Engineer: The target is uncharacterized protein RP549 from Rickettsia prowazekii: MKEKNILFFFSFLINYLDNLSKNFCFRDYISFELNLLAETGYKLDLTKCCVSHVTTDLTYVSPKSARALSYKVGKPYRDKLLILPKFLLAKDSEITLEEKKQALTLTNYFFNRYLFHNNRQVKAREEFIEYITNI

The starting binder is a nanobody, numbered sequentially along its chain: QLQLQESGPGLVKPSETLSLTCTVSGGGSSISTDDEGWIRQPPGKGLEWIGHIHNGPNATYNPSLENRVTISVDTSKNQFSLKLSSVTAADTAVYYCARFDRSDFDFDHRGQGTLVTVSS

Analyst: All structures and binding outcomes here are computed predictions, and none has been checked by experiment.

Engineer: What do the binder swaps Asn55Ile in CDR2 and Asp106Glu in CDR3 do?

Analyst: Predicted binding is reduced, so the starting design stays. Neither version has a reliable placement on the target, which leaves no contacts to explain the difference.

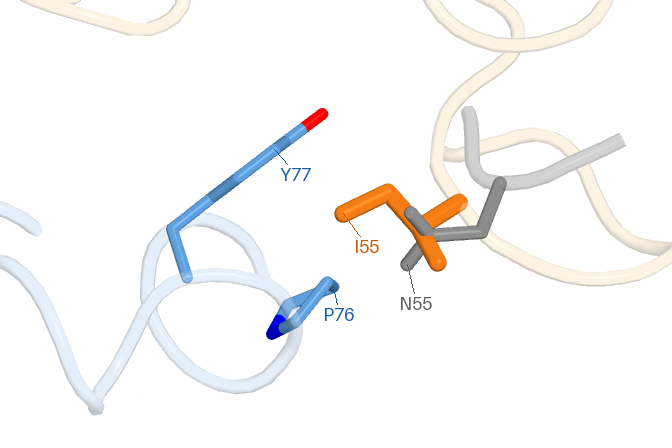
Asn55Ile with target Pro76 and Tyr77, showing the old side chain in gray, the new one in orange and target residues in blue. Only one of the repeated predictions is pictured each time, with dashes for its possible hydrogen bonds; the text follows the consensus of the predictions, so the two can differ.

Engineer: What about Ser103Asp in CDR3?

Analyst: This is expected to enhance affinity greatly, and it becomes the best design so far. The binder now has a credible placement, with Asp103 forming a salt bridge to Lys80 in a target loop. Serine is neutral, so the added negative charge plausibly supplies an anchor.

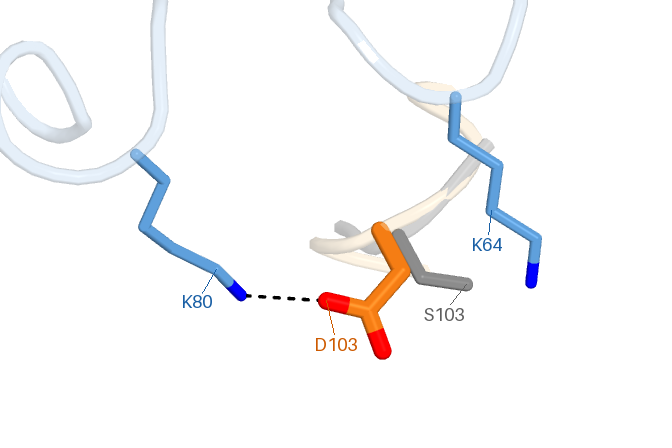
Ser103Asp with target Lys64 and Lys80.

Engineer: Suppose we add Asp34His and Glu36Ala in CDR1, His54Asn in CDR2 and Arg102Thr in CDR3?

Analyst: Predicted binding is about the same, and none is kept. Binder positions 34 and 36 make no stable contact before or after, while 54 rests against target Pro76 either way. Thr102 preserves the packing on target Tyr77 and adds a hydrogen bond to target Lys80, without a net gain for the group.

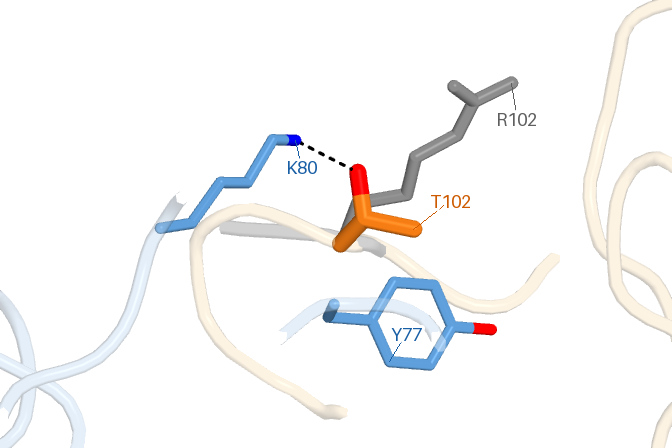
Arg102Thr with target Tyr77 and Lys80.

Engineer: How about Ile31Ser in CDR1, Thr60Val in CDR2, and Phe100Leu and Asp104Thr in CDR3?

Analyst: Predicted binding is improved, and all four carry forward. Position 31 stays off the interface. Val60 adds target Val73 to the existing Lys72 contact, while Leu100 keeps target Tyr77 but loses Val51. Thr104 gives up a salt bridge to target Lys64 yet still lies against it, and its backbone hydrogen bonding extends from target Arg67 to include Ser65.

Nearby, binder Asp103 gains a backbone hydrogen bond to target Ser62 and packing on Lys64, and binder Phe105 reaches target Val51. CDR3 may be fitting more closely, though no single swap can take the credit.

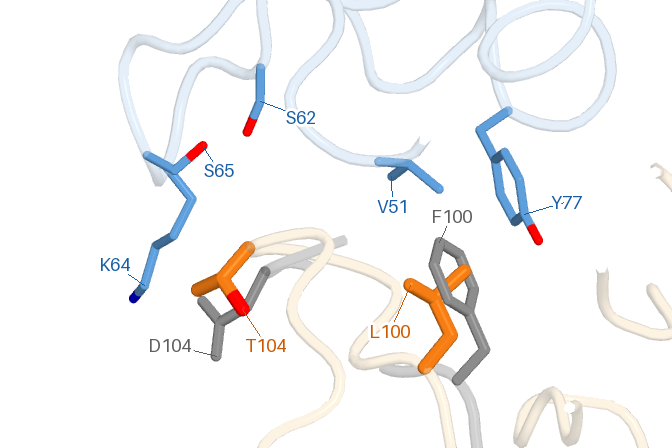
Asp104Thr and Phe100Leu with target Val51, Ser62, Lys64, Ser65 and Tyr77.

Engineer: What follows from Asp35Ala in CDR1, Ala59Thr in CDR2, and Arg102Asn and Asp106Ser in CDR3?

Analyst: Predicted binding is sharply reduced, so the set is dropped. Ala35 only grazes target Tyr77, where aspartate made a hydrogen bond. Ser106 loses a faint contact with target Arg67, and position 59 remains out of contact. Asn102 stays against target Tyr77 and adds hydrogen bonding to Lys80.

Elsewhere, binder Thr33, His52 and Asn58 pick up contacts, but binder His52 loses its hydrogen bond to target Tyr77, Trp49 its packing on target Val73, and Glu66 its salt bridge to target Lys72. Disturbed bonding around the tyrosine is one possible cause.

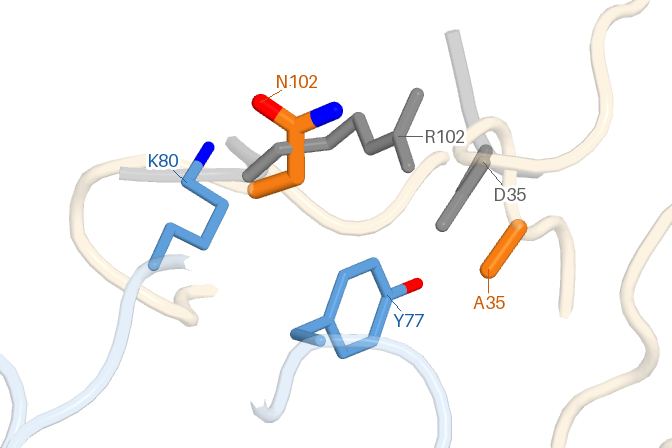
Arg102Asn and Asp35Ala with target Tyr77 and Lys80.

Engineer: And Asp35Ile alone?

Analyst: It is expected to reduce affinity severely and is discarded. Aspartate's hydrogen bond to target Tyr77 is gone, and the binder no longer docks convincingly. A branched hydrocarbon cannot accept that bond, which suggests this spot needs a polar partner.

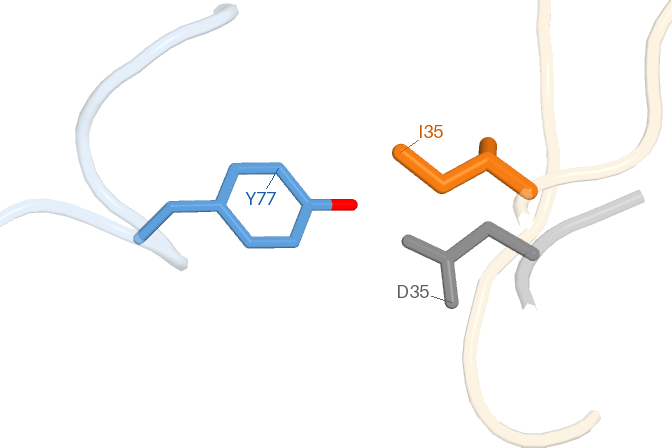
Asp35Ile with target Tyr77.

Engineer: What do His54Leu and Gly56Lys in CDR2 do?

Analyst: They leave predicted binding essentially unchanged and are not adopted. Leu54 lies against target Pro76 and Tyr77 as histidine does, but without the hydrogen bond to the tyrosine, so that bond may be dispensable. Position 56 has no lasting contact either way, and binder Arg102 gains packing on target Lys80.

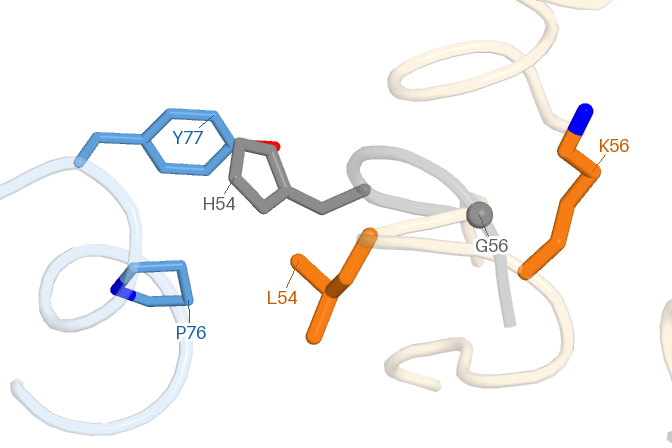
His54Leu and Gly56Lys with target Pro76 and Tyr77.

Engineer: How does Asp34Tyr in CDR1 fare with Arg102Asn in CDR3?

Analyst: The pair is expected to enhance affinity and joins the best design so far. Asn102 keeps the packing on target Tyr77 and adds a backbone hydrogen bond to target Lys80, although binder Leu100 loses touch with that tyrosine. Neither residue at 34 engages the target steadily.

The new bond, or removing a positive charge near a lysine, may help, but the two swaps are not separated. Arg102Asn also appears in the earlier set with Asp35Ala, so a discarded group does not condemn every member.

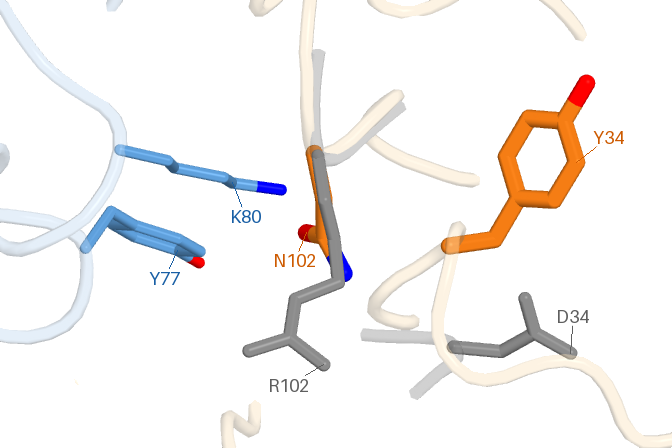
Arg102Asn and Asp34Tyr with target Tyr77 and Lys80.

Engineer: What about Asn58Thr in CDR2?

Analyst: Predicted binding holds level, so Asn58 stays. Neither side chain makes a persistent contact, and new packing of binder Phe105 on target Cys50 brings no evident benefit.

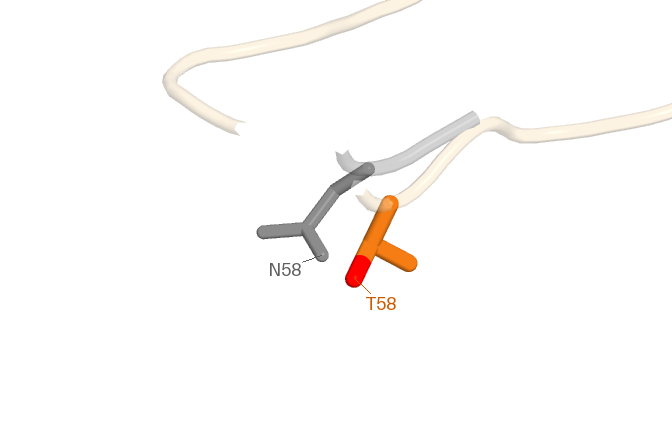
Asn58Thr, with no target residue near enough to draw.

Engineer: And His54Asn by itself?

Analyst: Expected affinity is much the same, and histidine is retained. Asparagine gives up the packing on target Pro76 and Tyr77, which implies that this position contributes little.

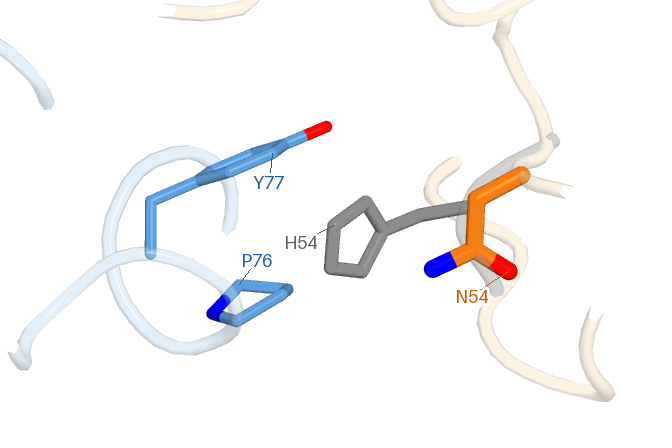
His54Asn with target Pro76 and Tyr77.

Engineer: What happens when Glu36Ala is paired with His54Leu?

Analyst: Predicted binding is reduced, and both are set aside. Position 36 still has no stable contact, Leu54 keeps target Pro76 and Tyr77, and binder Asp35 and Leu100 even gain packing on that tyrosine. The contacts do not explain the decline, and each swap appears earlier in a design with no net change.

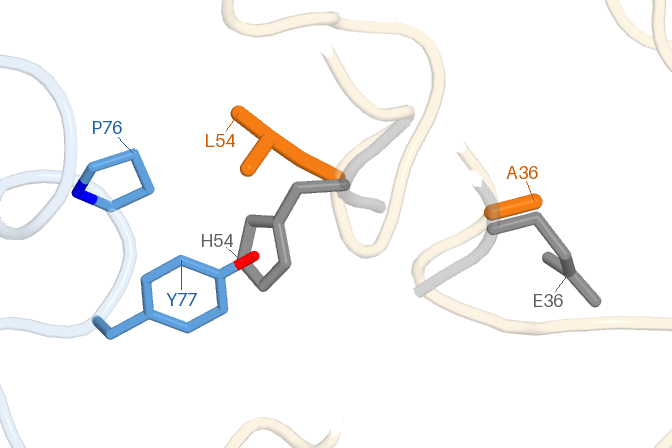
His54Leu and Glu36Ala with target Pro76 and Tyr77.

Engineer: How about Ser29Val and Asp35Ser in CDR1?

Analyst: Together they are expected to reduce affinity, so neither is kept. Position 29 remains off the interface, and Ser35 still hydrogen bonds to target Tyr77. Target Pro76 loses binder His54 and meets binder Asn58 and Val60 instead. Aspartate's charge or reach may matter beyond the bond itself, though Val29 could also contribute.

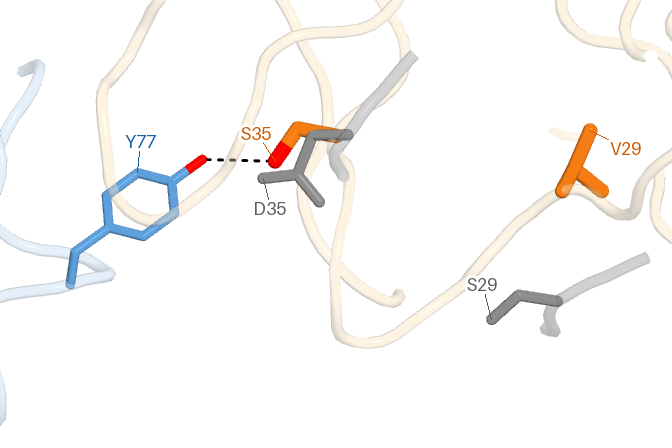
Asp35Ser and Ser29Val with target Tyr77.

Engineer: What does His54Lys do?

Analyst: Predicted binding is effectively unchanged, and the swap is left out. Lysine covers target Pro76 and Tyr77 as histidine does, while binder Asp35 and Asn102 add packing on target Tyr77 and Lys80, respectively. Position 54 seems to accept quite different chemistries.

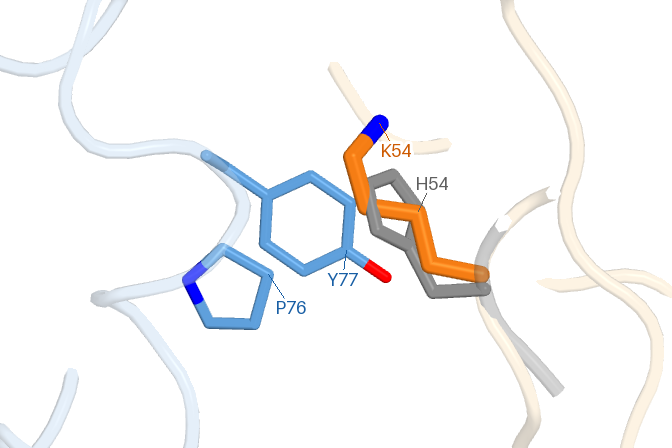
His54Lys with target Pro76 and Tyr77.

Engineer: And Tyr61Trp in CDR2?

Analyst: There is no clear change in predicted binding, so Tyr61 remains. Either ring only brushes target Lys72. Binder Asn58 gains contact with target Pro76, while binder Glu66 loses its salt bridge to target Lys72, suggesting that the bridge is not essential.

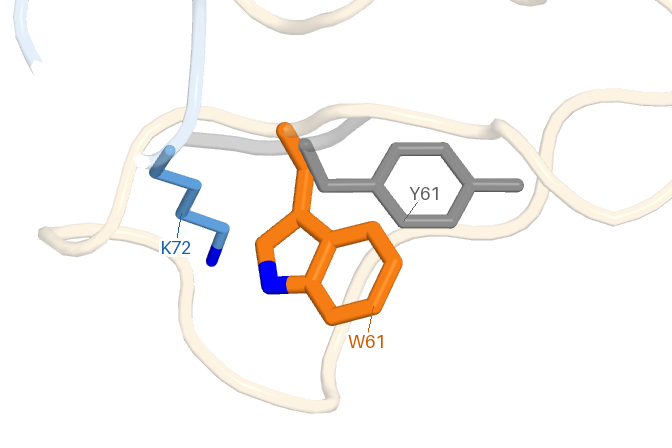
Tyr61Trp with target Lys72.

Engineer: What comes of Thr104Trp in CDR3?

Analyst: Affinity is expected to stay about the same, and threonine is kept. Tryptophan maintains the packing on target Lys64 and the backbone hydrogen bond to Arg67, but trades the bond to target Ser65 for packing. Reliance on backbone bonding may explain why so much extra bulk is tolerated.

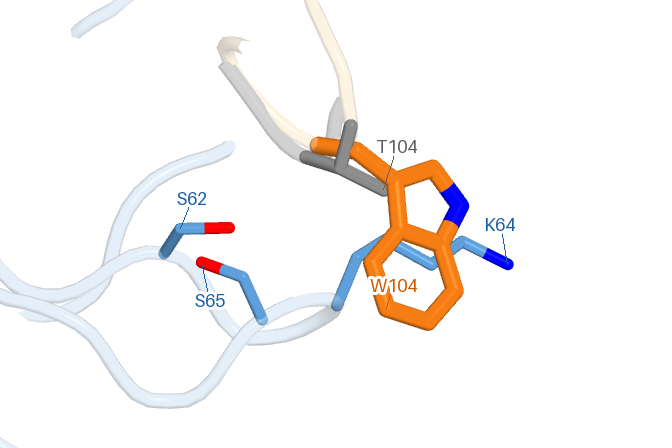
Thr104Trp with target Ser62, Lys64 and Ser65.

Engineer: How about its neighbour, Phe105His?

Analyst: Predicted binding is greatly reduced, and the swap is rejected. Phenylalanine nestles among target Val51, Ser62, Leu69, Tyr77 and Leu81, whereas the histidine design has no dependable placement. A smaller, more polar ring probably suits this largely hydrophobic patch poorly.

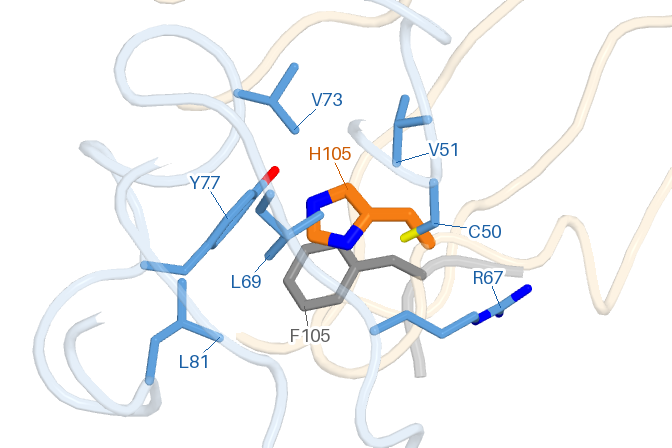
Phe105His with target Cys50, Val51, Arg67, Leu69, Val73, Tyr77 and Leu81.

Engineer: What about His52Tyr in CDR2?

Analyst: A large reduction in affinity is expected, so His52 stays. Histidine hydrogen bonds to target Tyr77, and with tyrosine in its place no trustworthy binding arrangement emerges. The longer side chain may crowd the site or misplace its polar group.

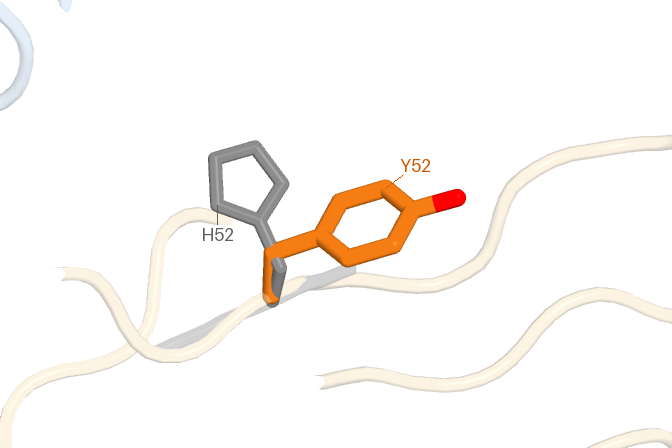
His52Tyr, with the old binder laid onto the new pose and no target residue near enough to draw.

Engineer: Which design is best overall?

Analyst: It carries Ile31Ser, Asp34Tyr, Thr60Val, Phe100Leu, Arg102Asn, Ser103Asp and Asp104Thr: QLQLQESGPGLVKPSETLSLTCTVSGGGSSSSTYDEGWIRQPPGKGLEWIGHIHNGPNAVYNPSLENRVTISVDTSKNQFSLKLSSVTAADTAVYYCARLDNDTFDFDHRGQGTLVTVSS

Its predicted binding is greatly improved over the start, with moderate confidence in the modelled interface.

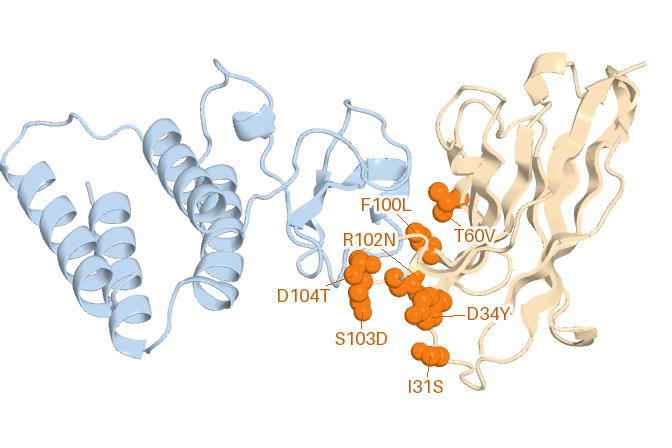
The final complex, with the target in pale blue, the binder in pale orange and side chains that differ from the start as orange spheres.

Engineer: So what does this target want from a binder?

Analyst: The predictions favor a CDR3 with an acidic residue at 103 facing target Lys80, and a hydrophobic ring at 105 against target Val51, Leu69, Tyr77 and Leu81. Around these, binder Asn102, Asp103 and Thr104 make backbone hydrogen bonds, and binder Asp106 forms a salt bridge with target Arg67. They also favor binder Asp35 and His52 as hydrogen bond partners for target Tyr77. Binder Trp49, Val60 and Pro63 add packing around target Lys72 and Val73, though their individual value is untested.

Binder positions 54, 58, 61 and 104 tolerate the single swaps tried, without a predicted gain. The changes to avoid, by these predictions, are a hydrophobic residue at 35, a bulkier ring at 52 and a polar ring at 105.